Biochemist: The target is the phosphohistidine phosphatase SixA from Kistimonas: MKLYIMRHGEAVPFADVDRNRSLSEHGRWQVTEVARQMSGLPLTGILASPYLRAQQTAERMQAGMAAMDIPITRCDQLTPDAPVRSVLGAIPDSGCWLLVSHMPLVSRLTGLLMQDAPDRGVIFSTAMVVGLDMPVVAPGLATQSISYLP

The starting binder is a minibinder: QKFDFKDAKEFVYEIWKLLAKLVRFYRRFFGEDEDSEESREFEKLLRRAAKLAKEIYYDGNTSALEELKEVYVELKEFLEEFEEIEEEEESQ

Here is the predicted structure of the unmutated complex.
Amino acid sequence: MKLYIMRHGEAVPFADVDRNRSLSEHGRWQVTEVARQMSGLPLTGILASPYLRAQQTAERMQAGMAAMDIPITRCDQLTPDAPVRSVLGAIPDSGCWLLVSHMPLVSRLTGLLMQDAPDRGVIFSTAMVVGLDMPVVAPGLATQSISYLP
Amino acid sequence: QKFDFKDAKEFVYEIWKLLAKLVRFYRRFFGEDEDSEESREFEKLLRRAAKLAKEIYYDGNTSALEELKEVYVELKEFLEEFEEIEEEEESQ
């Protein structure tokens, strides 16, 4: 199976509550550029943190990848405070999935999936995507195949 | 001596460690596009083990434990086969 792990695009610095910070103009450009690079990938679905910036990132990825028939599902396991091991329970058993989340969780997830070492994950800039290949979803089974940067 | 796990969660950790070891052997001895009866059987067991482990660990489905134990035995047989292949390669 294939898993694409994405940190949301750059967000505005302020909102009444953190979960309501939206993508900045630069963040929208970042996501559009990454979506263009990933156009044509056969996504099964998109799982995204319920935070506004992650939802907006997922929506722009969907549109920019010409994937409007691909569902976007809110995933509480992808919030900034979620334990990284809880993400394993939320990942489907097969297919090609895009996960949209936050630092440090995206980094910890790559470390968990590649080496069973959450502290040794890839460092993500905003809108960065890491592509992983794995036979099944379990700790230590993934290899990194690609990355996308705006 | 009998194999005895006191905690289904601890058994799931053993499964995950076994899967990681087996996948490293599989990648070494089989290509990505390998399509043999043995490779299909192995991949089926991997998928079944990962699914049962997930159901036990995250969903609390302890009724899956008996099937996971059966799958574990089959995976250990594959491990023995891979270790024999490795020993033969090192002796040649």

Structural biologist: All structures and binding effects here are computed and would need confirming by experiment.

Biochemist: Is binding better after Y58F, or not?

Structural biologist: Far better, by prediction. In the binder's second helix, Y58 hydrogen-bonds to the target's R85 backbone and lies against R85, L88 and G89. Phenylalanine gives up the bond but adds target S86, while binder W16 gains target L88. Without the hydroxyl, the ring probably seats better. This becomes the baseline.

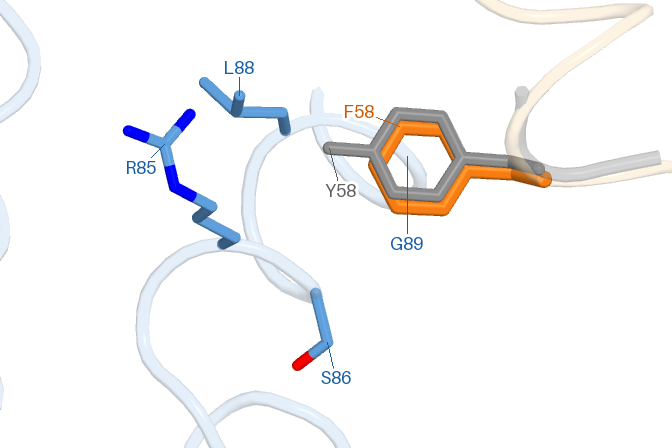
Y58F beside target R85, S86, L88 and G89, with the old side chain gray, the new orange and target residues blue. These views use one predicted model apiece and draw its polar contacts as dashes; the text follows the consensus of the predictions, so the two can differ.

Biochemist: Is Q1N/R27H likely to gain or lose affinity?

Structural biologist: Likely to lose it. Position 1 has no stable contact either way, but R27, in the first helix, hydrogen-bonds to the target's L141 backbone and histidine doesn't. That is the likelier cause, though the pair can't prove it.

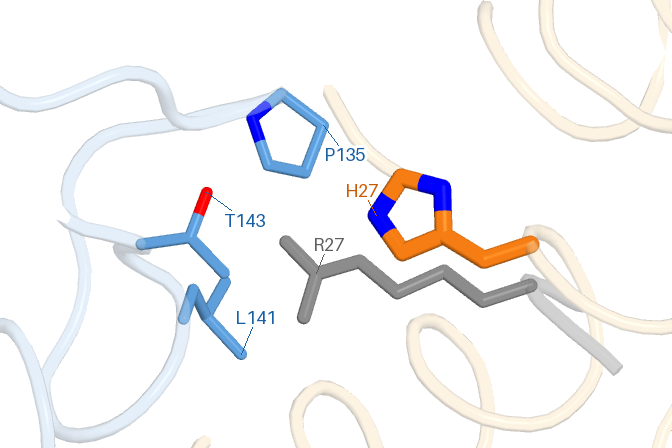
R27H near target P135, L141 and T143.

Biochemist: What does F58R do to affinity?

Structural biologist: It sharply reduces predicted affinity. The ring's contacts give way to no reliable binding arrangement. A flexible, positive side chain presumably suits this patch poorly, especially beside the target's R85.

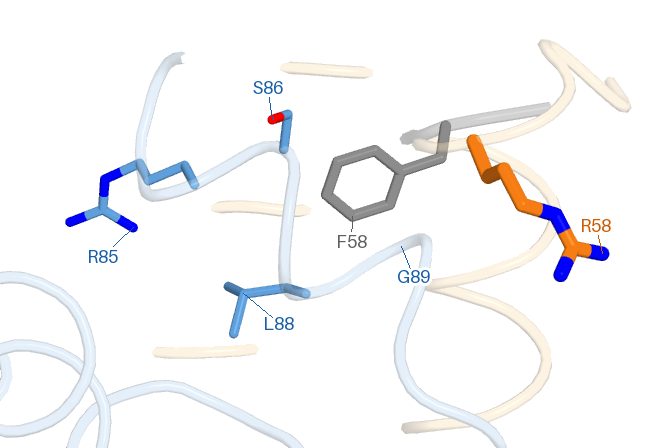
F58R with target R85, S86, L88 and G89.

Biochemist: Does L46R improve binding?

Structural biologist: No, it's predicted to be much worse. L46, in the second helix, grazes target V136; arginine instead brushes D93 and S94, and the binder shifts. Despite new contacts for binder W16 and A20, W16 loses target L88, and binder V23 and R27 lose L141. A long, charged residue apparently doesn't fit the original arrangement.

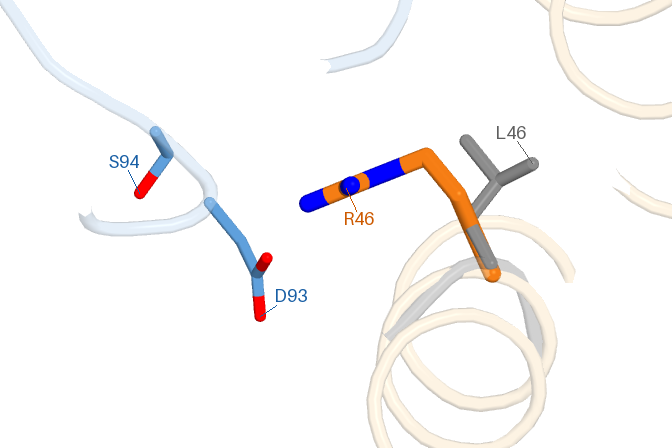
L46R near target D93 and S94, with the old binder overlaid on the new pose.

Biochemist: Should R27Q/R47I gain or lose affinity?

Structural biologist: It's expected to lose a great deal. Glutamine drops the bond to the target's L141 backbone, while isoleucine, in the second helix, keeps arginine's contact with target V136. Their shares of the loss can't be separated.

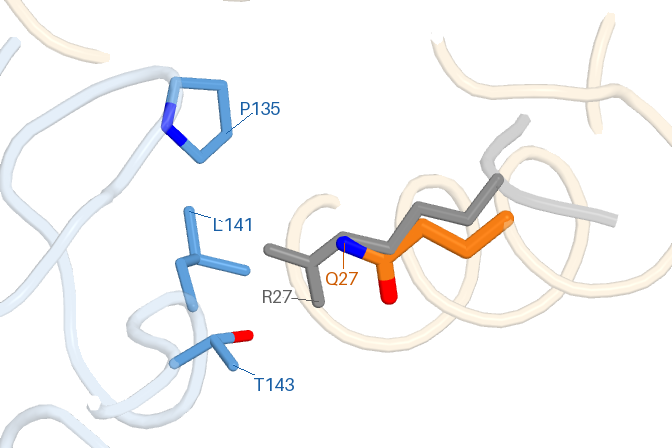
R27Q near target P135, L141 and T143.

Biochemist: How does R47E affect affinity?

Structural biologist: It leaves predicted affinity about the same. Both side chains rest against target V136, suggesting that their carbon stems matter more than their charge. We keep arginine.

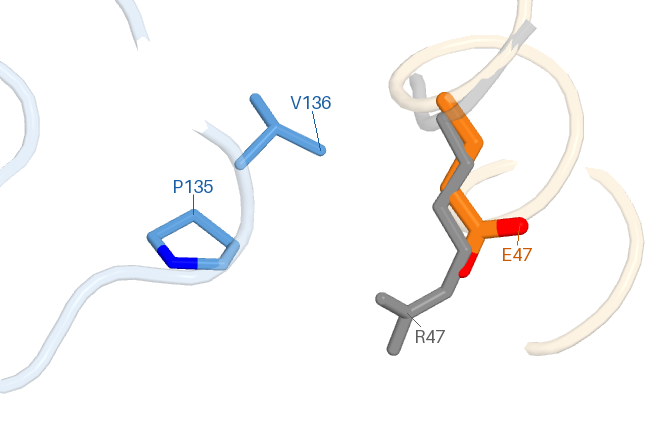
R47E beside target P135 and V136.

Biochemist: Is binding better after S91A?

Structural biologist: Not better; essentially unchanged in the model. Neither residue at this third-helix position holds on to the target, and serine stays.

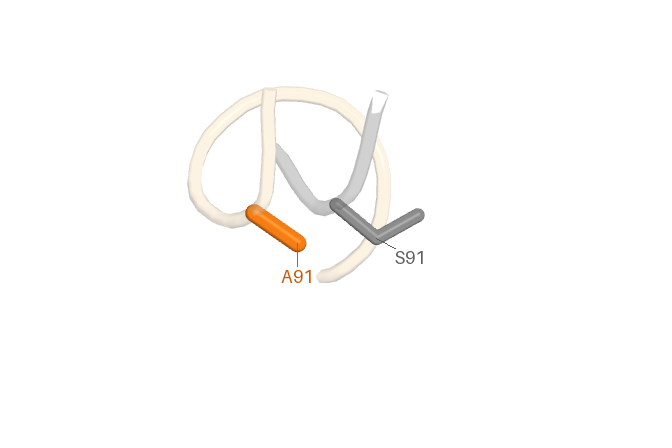
S91A, with no target residue close enough to draw.

Biochemist: Which way is affinity likely to go with K54R/F58M?

Structural biologist: Likely far down. K54, in the second helix, touches target G89, bonds to the I91 backbone and forms a salt bridge with D93. Arginine keeps the bridge but trades the others for L88 and the V137 backbone. Methionine at 58 loses target R85 and L88. Losing the ring's broad face may hurt, but either substitution could be responsible.

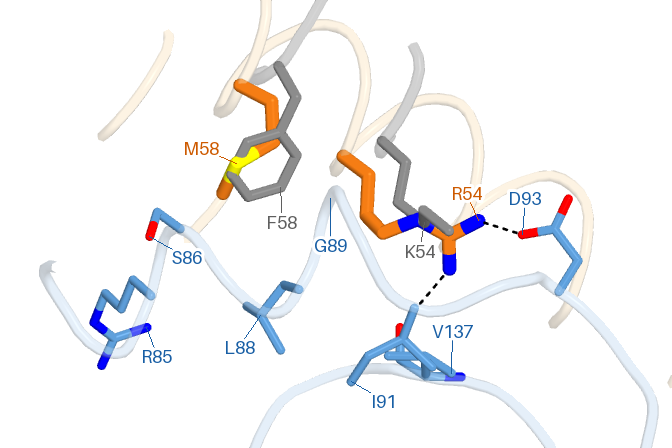
K54R/F58M among target R85, S86, L88, G89, I91, D93 and V137.

Biochemist: What does L19G do to affinity?

Structural biologist: It reduces it greatly, by prediction. L19, in the first helix, meets target L141, which glycine hardly reaches. That removes a hydrophobic contact and may also loosen the helix.

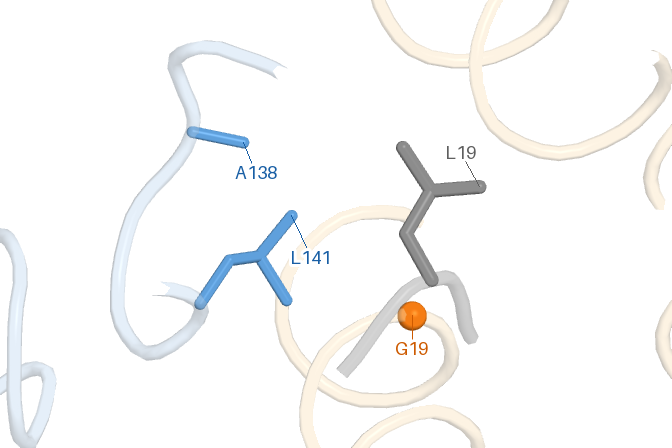
L19G near target A138 and L141.

Biochemist: Is binding better with R27Y/F58E, or not?

Structural biologist: Not. It's predicted to be far worse, with no dependable placement of the binder. Both the arginine that bonds to target L141 and the ring against L88 are replaced, so I can't blame either alone.

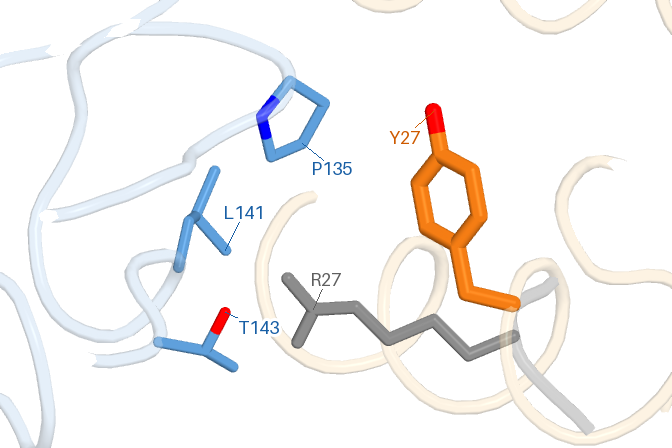
R27Y near target P135, L141 and T143, with the variant overlaid on the earlier pose.

Biochemist: Is A50S likely to gain or lose affinity?

Structural biologist: Likely to gain. In the second helix, serine keeps alanine's contact with target V136 and adds a hydrogen bond to D93, plausibly the source of the gain. Binder L46 picks up target P135, and binder K54 exchanges G89 and the I91 backbone for a bond to the V137 backbone. The baseline now includes A50S.

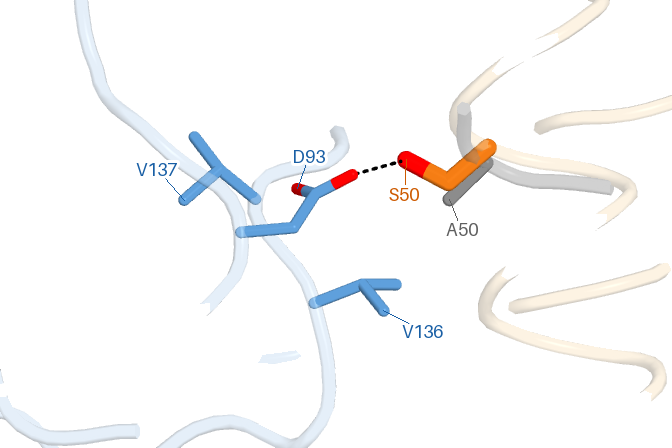
A50S beside target D93, V136 and V137.

Biochemist: What does Q1S/Y72R do to affinity?

Structural biologist: It leaves computed affinity roughly alone. Neither the binder's first residue nor position 72, in the third helix, engages the target before or after. We keep neither substitution.

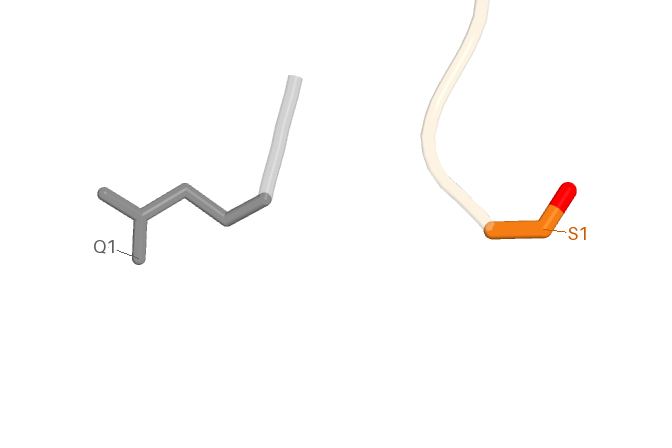
Q1S, with the old binder overlaid on the new pose and no target residue close enough to draw.

Biochemist: Is binding better after R27H alone?

Structural biologist: No, the prediction is worse. The bond to the target's L141 backbone disappears again, now with no second substitution involved. Histidine is probably too short to reach.

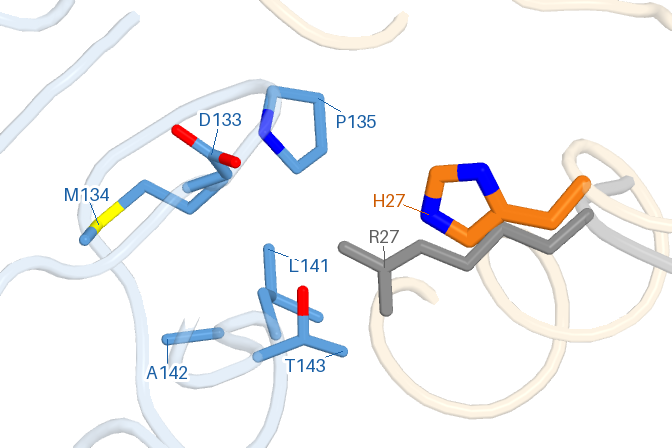
R27H near target D133, M134, P135, L141, A142 and T143.

Biochemist: Would K2P gain or lose affinity?

Structural biologist: Likely neither; affinity probably holds. Both residues lack lasting target contacts in the binder's opening loop. Lysine stays.

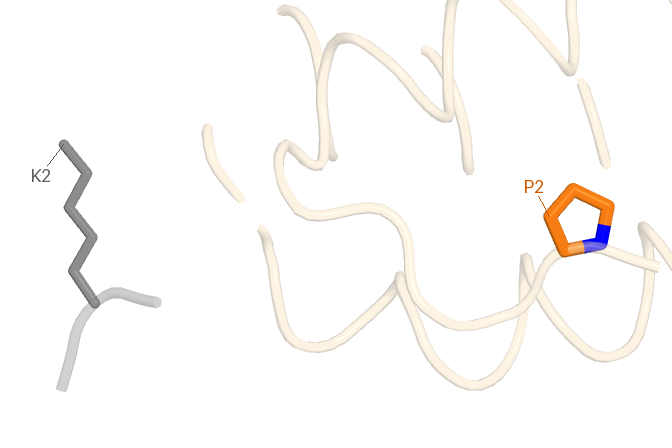
K2P, with the old binder overlaid on the new pose and no target residue close enough to draw.

Biochemist: What happens to affinity with A20T/R47I?

Structural biologist: Predicted affinity falls steeply. A20, in the first helix, skims target P139, G140 and L141; threonine bonds to the P139 backbone. Isoleucine contacts target V136 more fully than arginine now does, but binder F58 loses target R85. The contacts don't clearly explain so large a drop. R47I appears in two poor variants, though never alone.

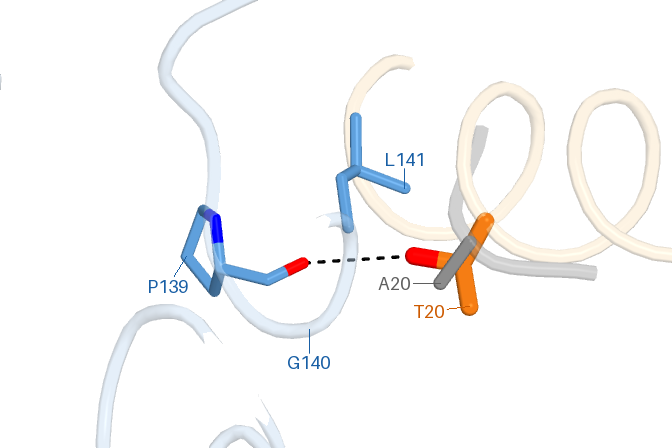
A20T beside target P139, G140 and L141.

Biochemist: Does L19M/E43M bind better, or not?

Structural biologist: Better, yes, in the model. M19 keeps leucine's contact with target L141. In the second helix, E43 has no stable partner, whereas methionine reaches target P135. That added hydrophobic contact may explain the gain, but neither substitution is isolated. Both join the baseline.

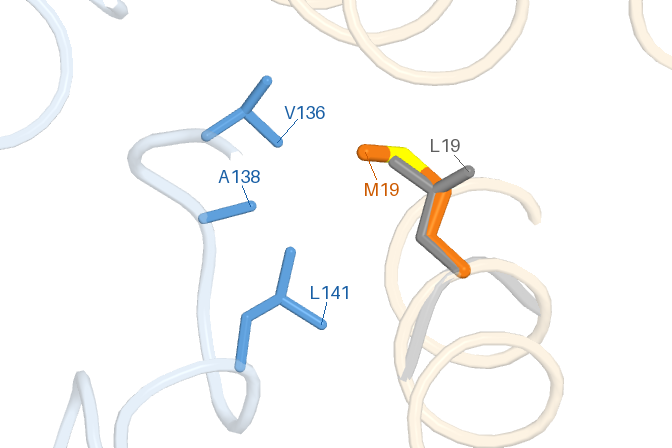
L19M near target V136, A138 and L141.

Biochemist: Is Y13P likely to gain or lose affinity?

Structural biologist: Likely neither. Y13, in the first helix, only brushes target R85. Proline loses that, while binder L46 gains target V136. The tyrosine seems to contribute little, though we keep it.

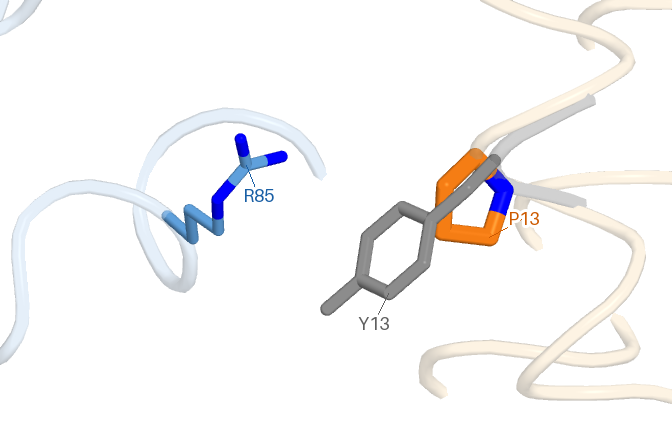
Y13P near target R85.

Biochemist: What does Y13E do to affinity?

Structural biologist: It leaves it about level, by prediction. Glutamate forms a salt bridge with target R85, and binder W16 gains target A138. Perhaps the bridge only repays the cost of shedding water. The baseline stands.

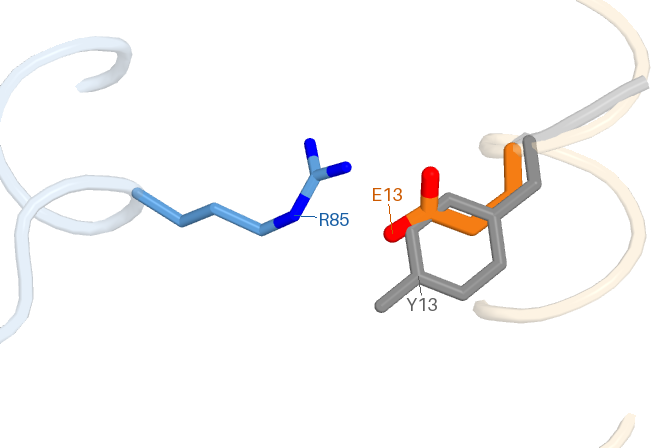
Y13E beside target R85.

Biochemist: Which design is best overall?

Structural biologist: L19M/E43M/A50S/Y58F, predicted to bind far better than the start, with a confidently modelled interface: QKFDFKDAKEFVYEIWKLMAKLVRFYRRFFGEDEDSEESREFMKLLRRASKLAKEIYFDGNTSALEELKEVYVELKEFLEEFEEIEEEEESQ

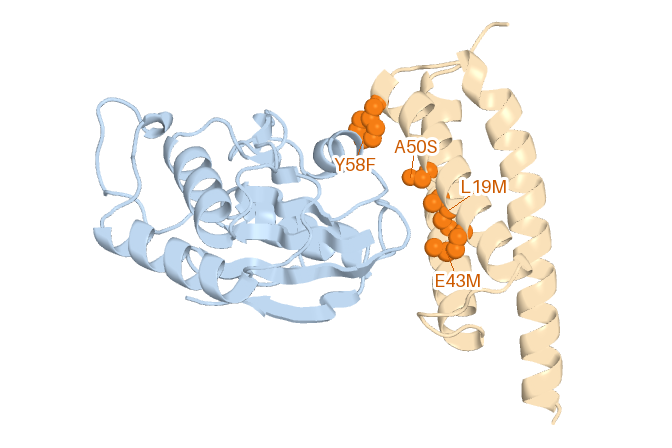
The final complex, with the target pale blue, the binder pale orange and side chains differing from the start as orange spheres.

Biochemist: So what does this target want from a binder?

Structural biologist: The predictions favor phenylalanine at binder position 58, against the target's helix from R85 to G89, with W16 spanning target L88 and P139. Along the target's loop, they favor hydrophobic side chains: methionine or leucine at 19 for L141, V23 for P135 and L141, and M43 and L46 for P135.

The favored polar contacts are specific: a long arginine at 27 for the target's L141 backbone, and a small serine at 50 alongside K54, both engaging target D93. Position 47 accepts either charge beside target V136, and the substitutions at 1, 2, 13, 72 and 91 make little predicted difference.

The predictions argue against arginine at 46 or 58, glycine at 19 and histidine at 27. R27Q, R27Y, A20T, R47I, K54R, F58M and F58E are suspect, but appear only in pairs. Binder E32 also sits near the like-charged target D133, a possible repulsion that no variant tests.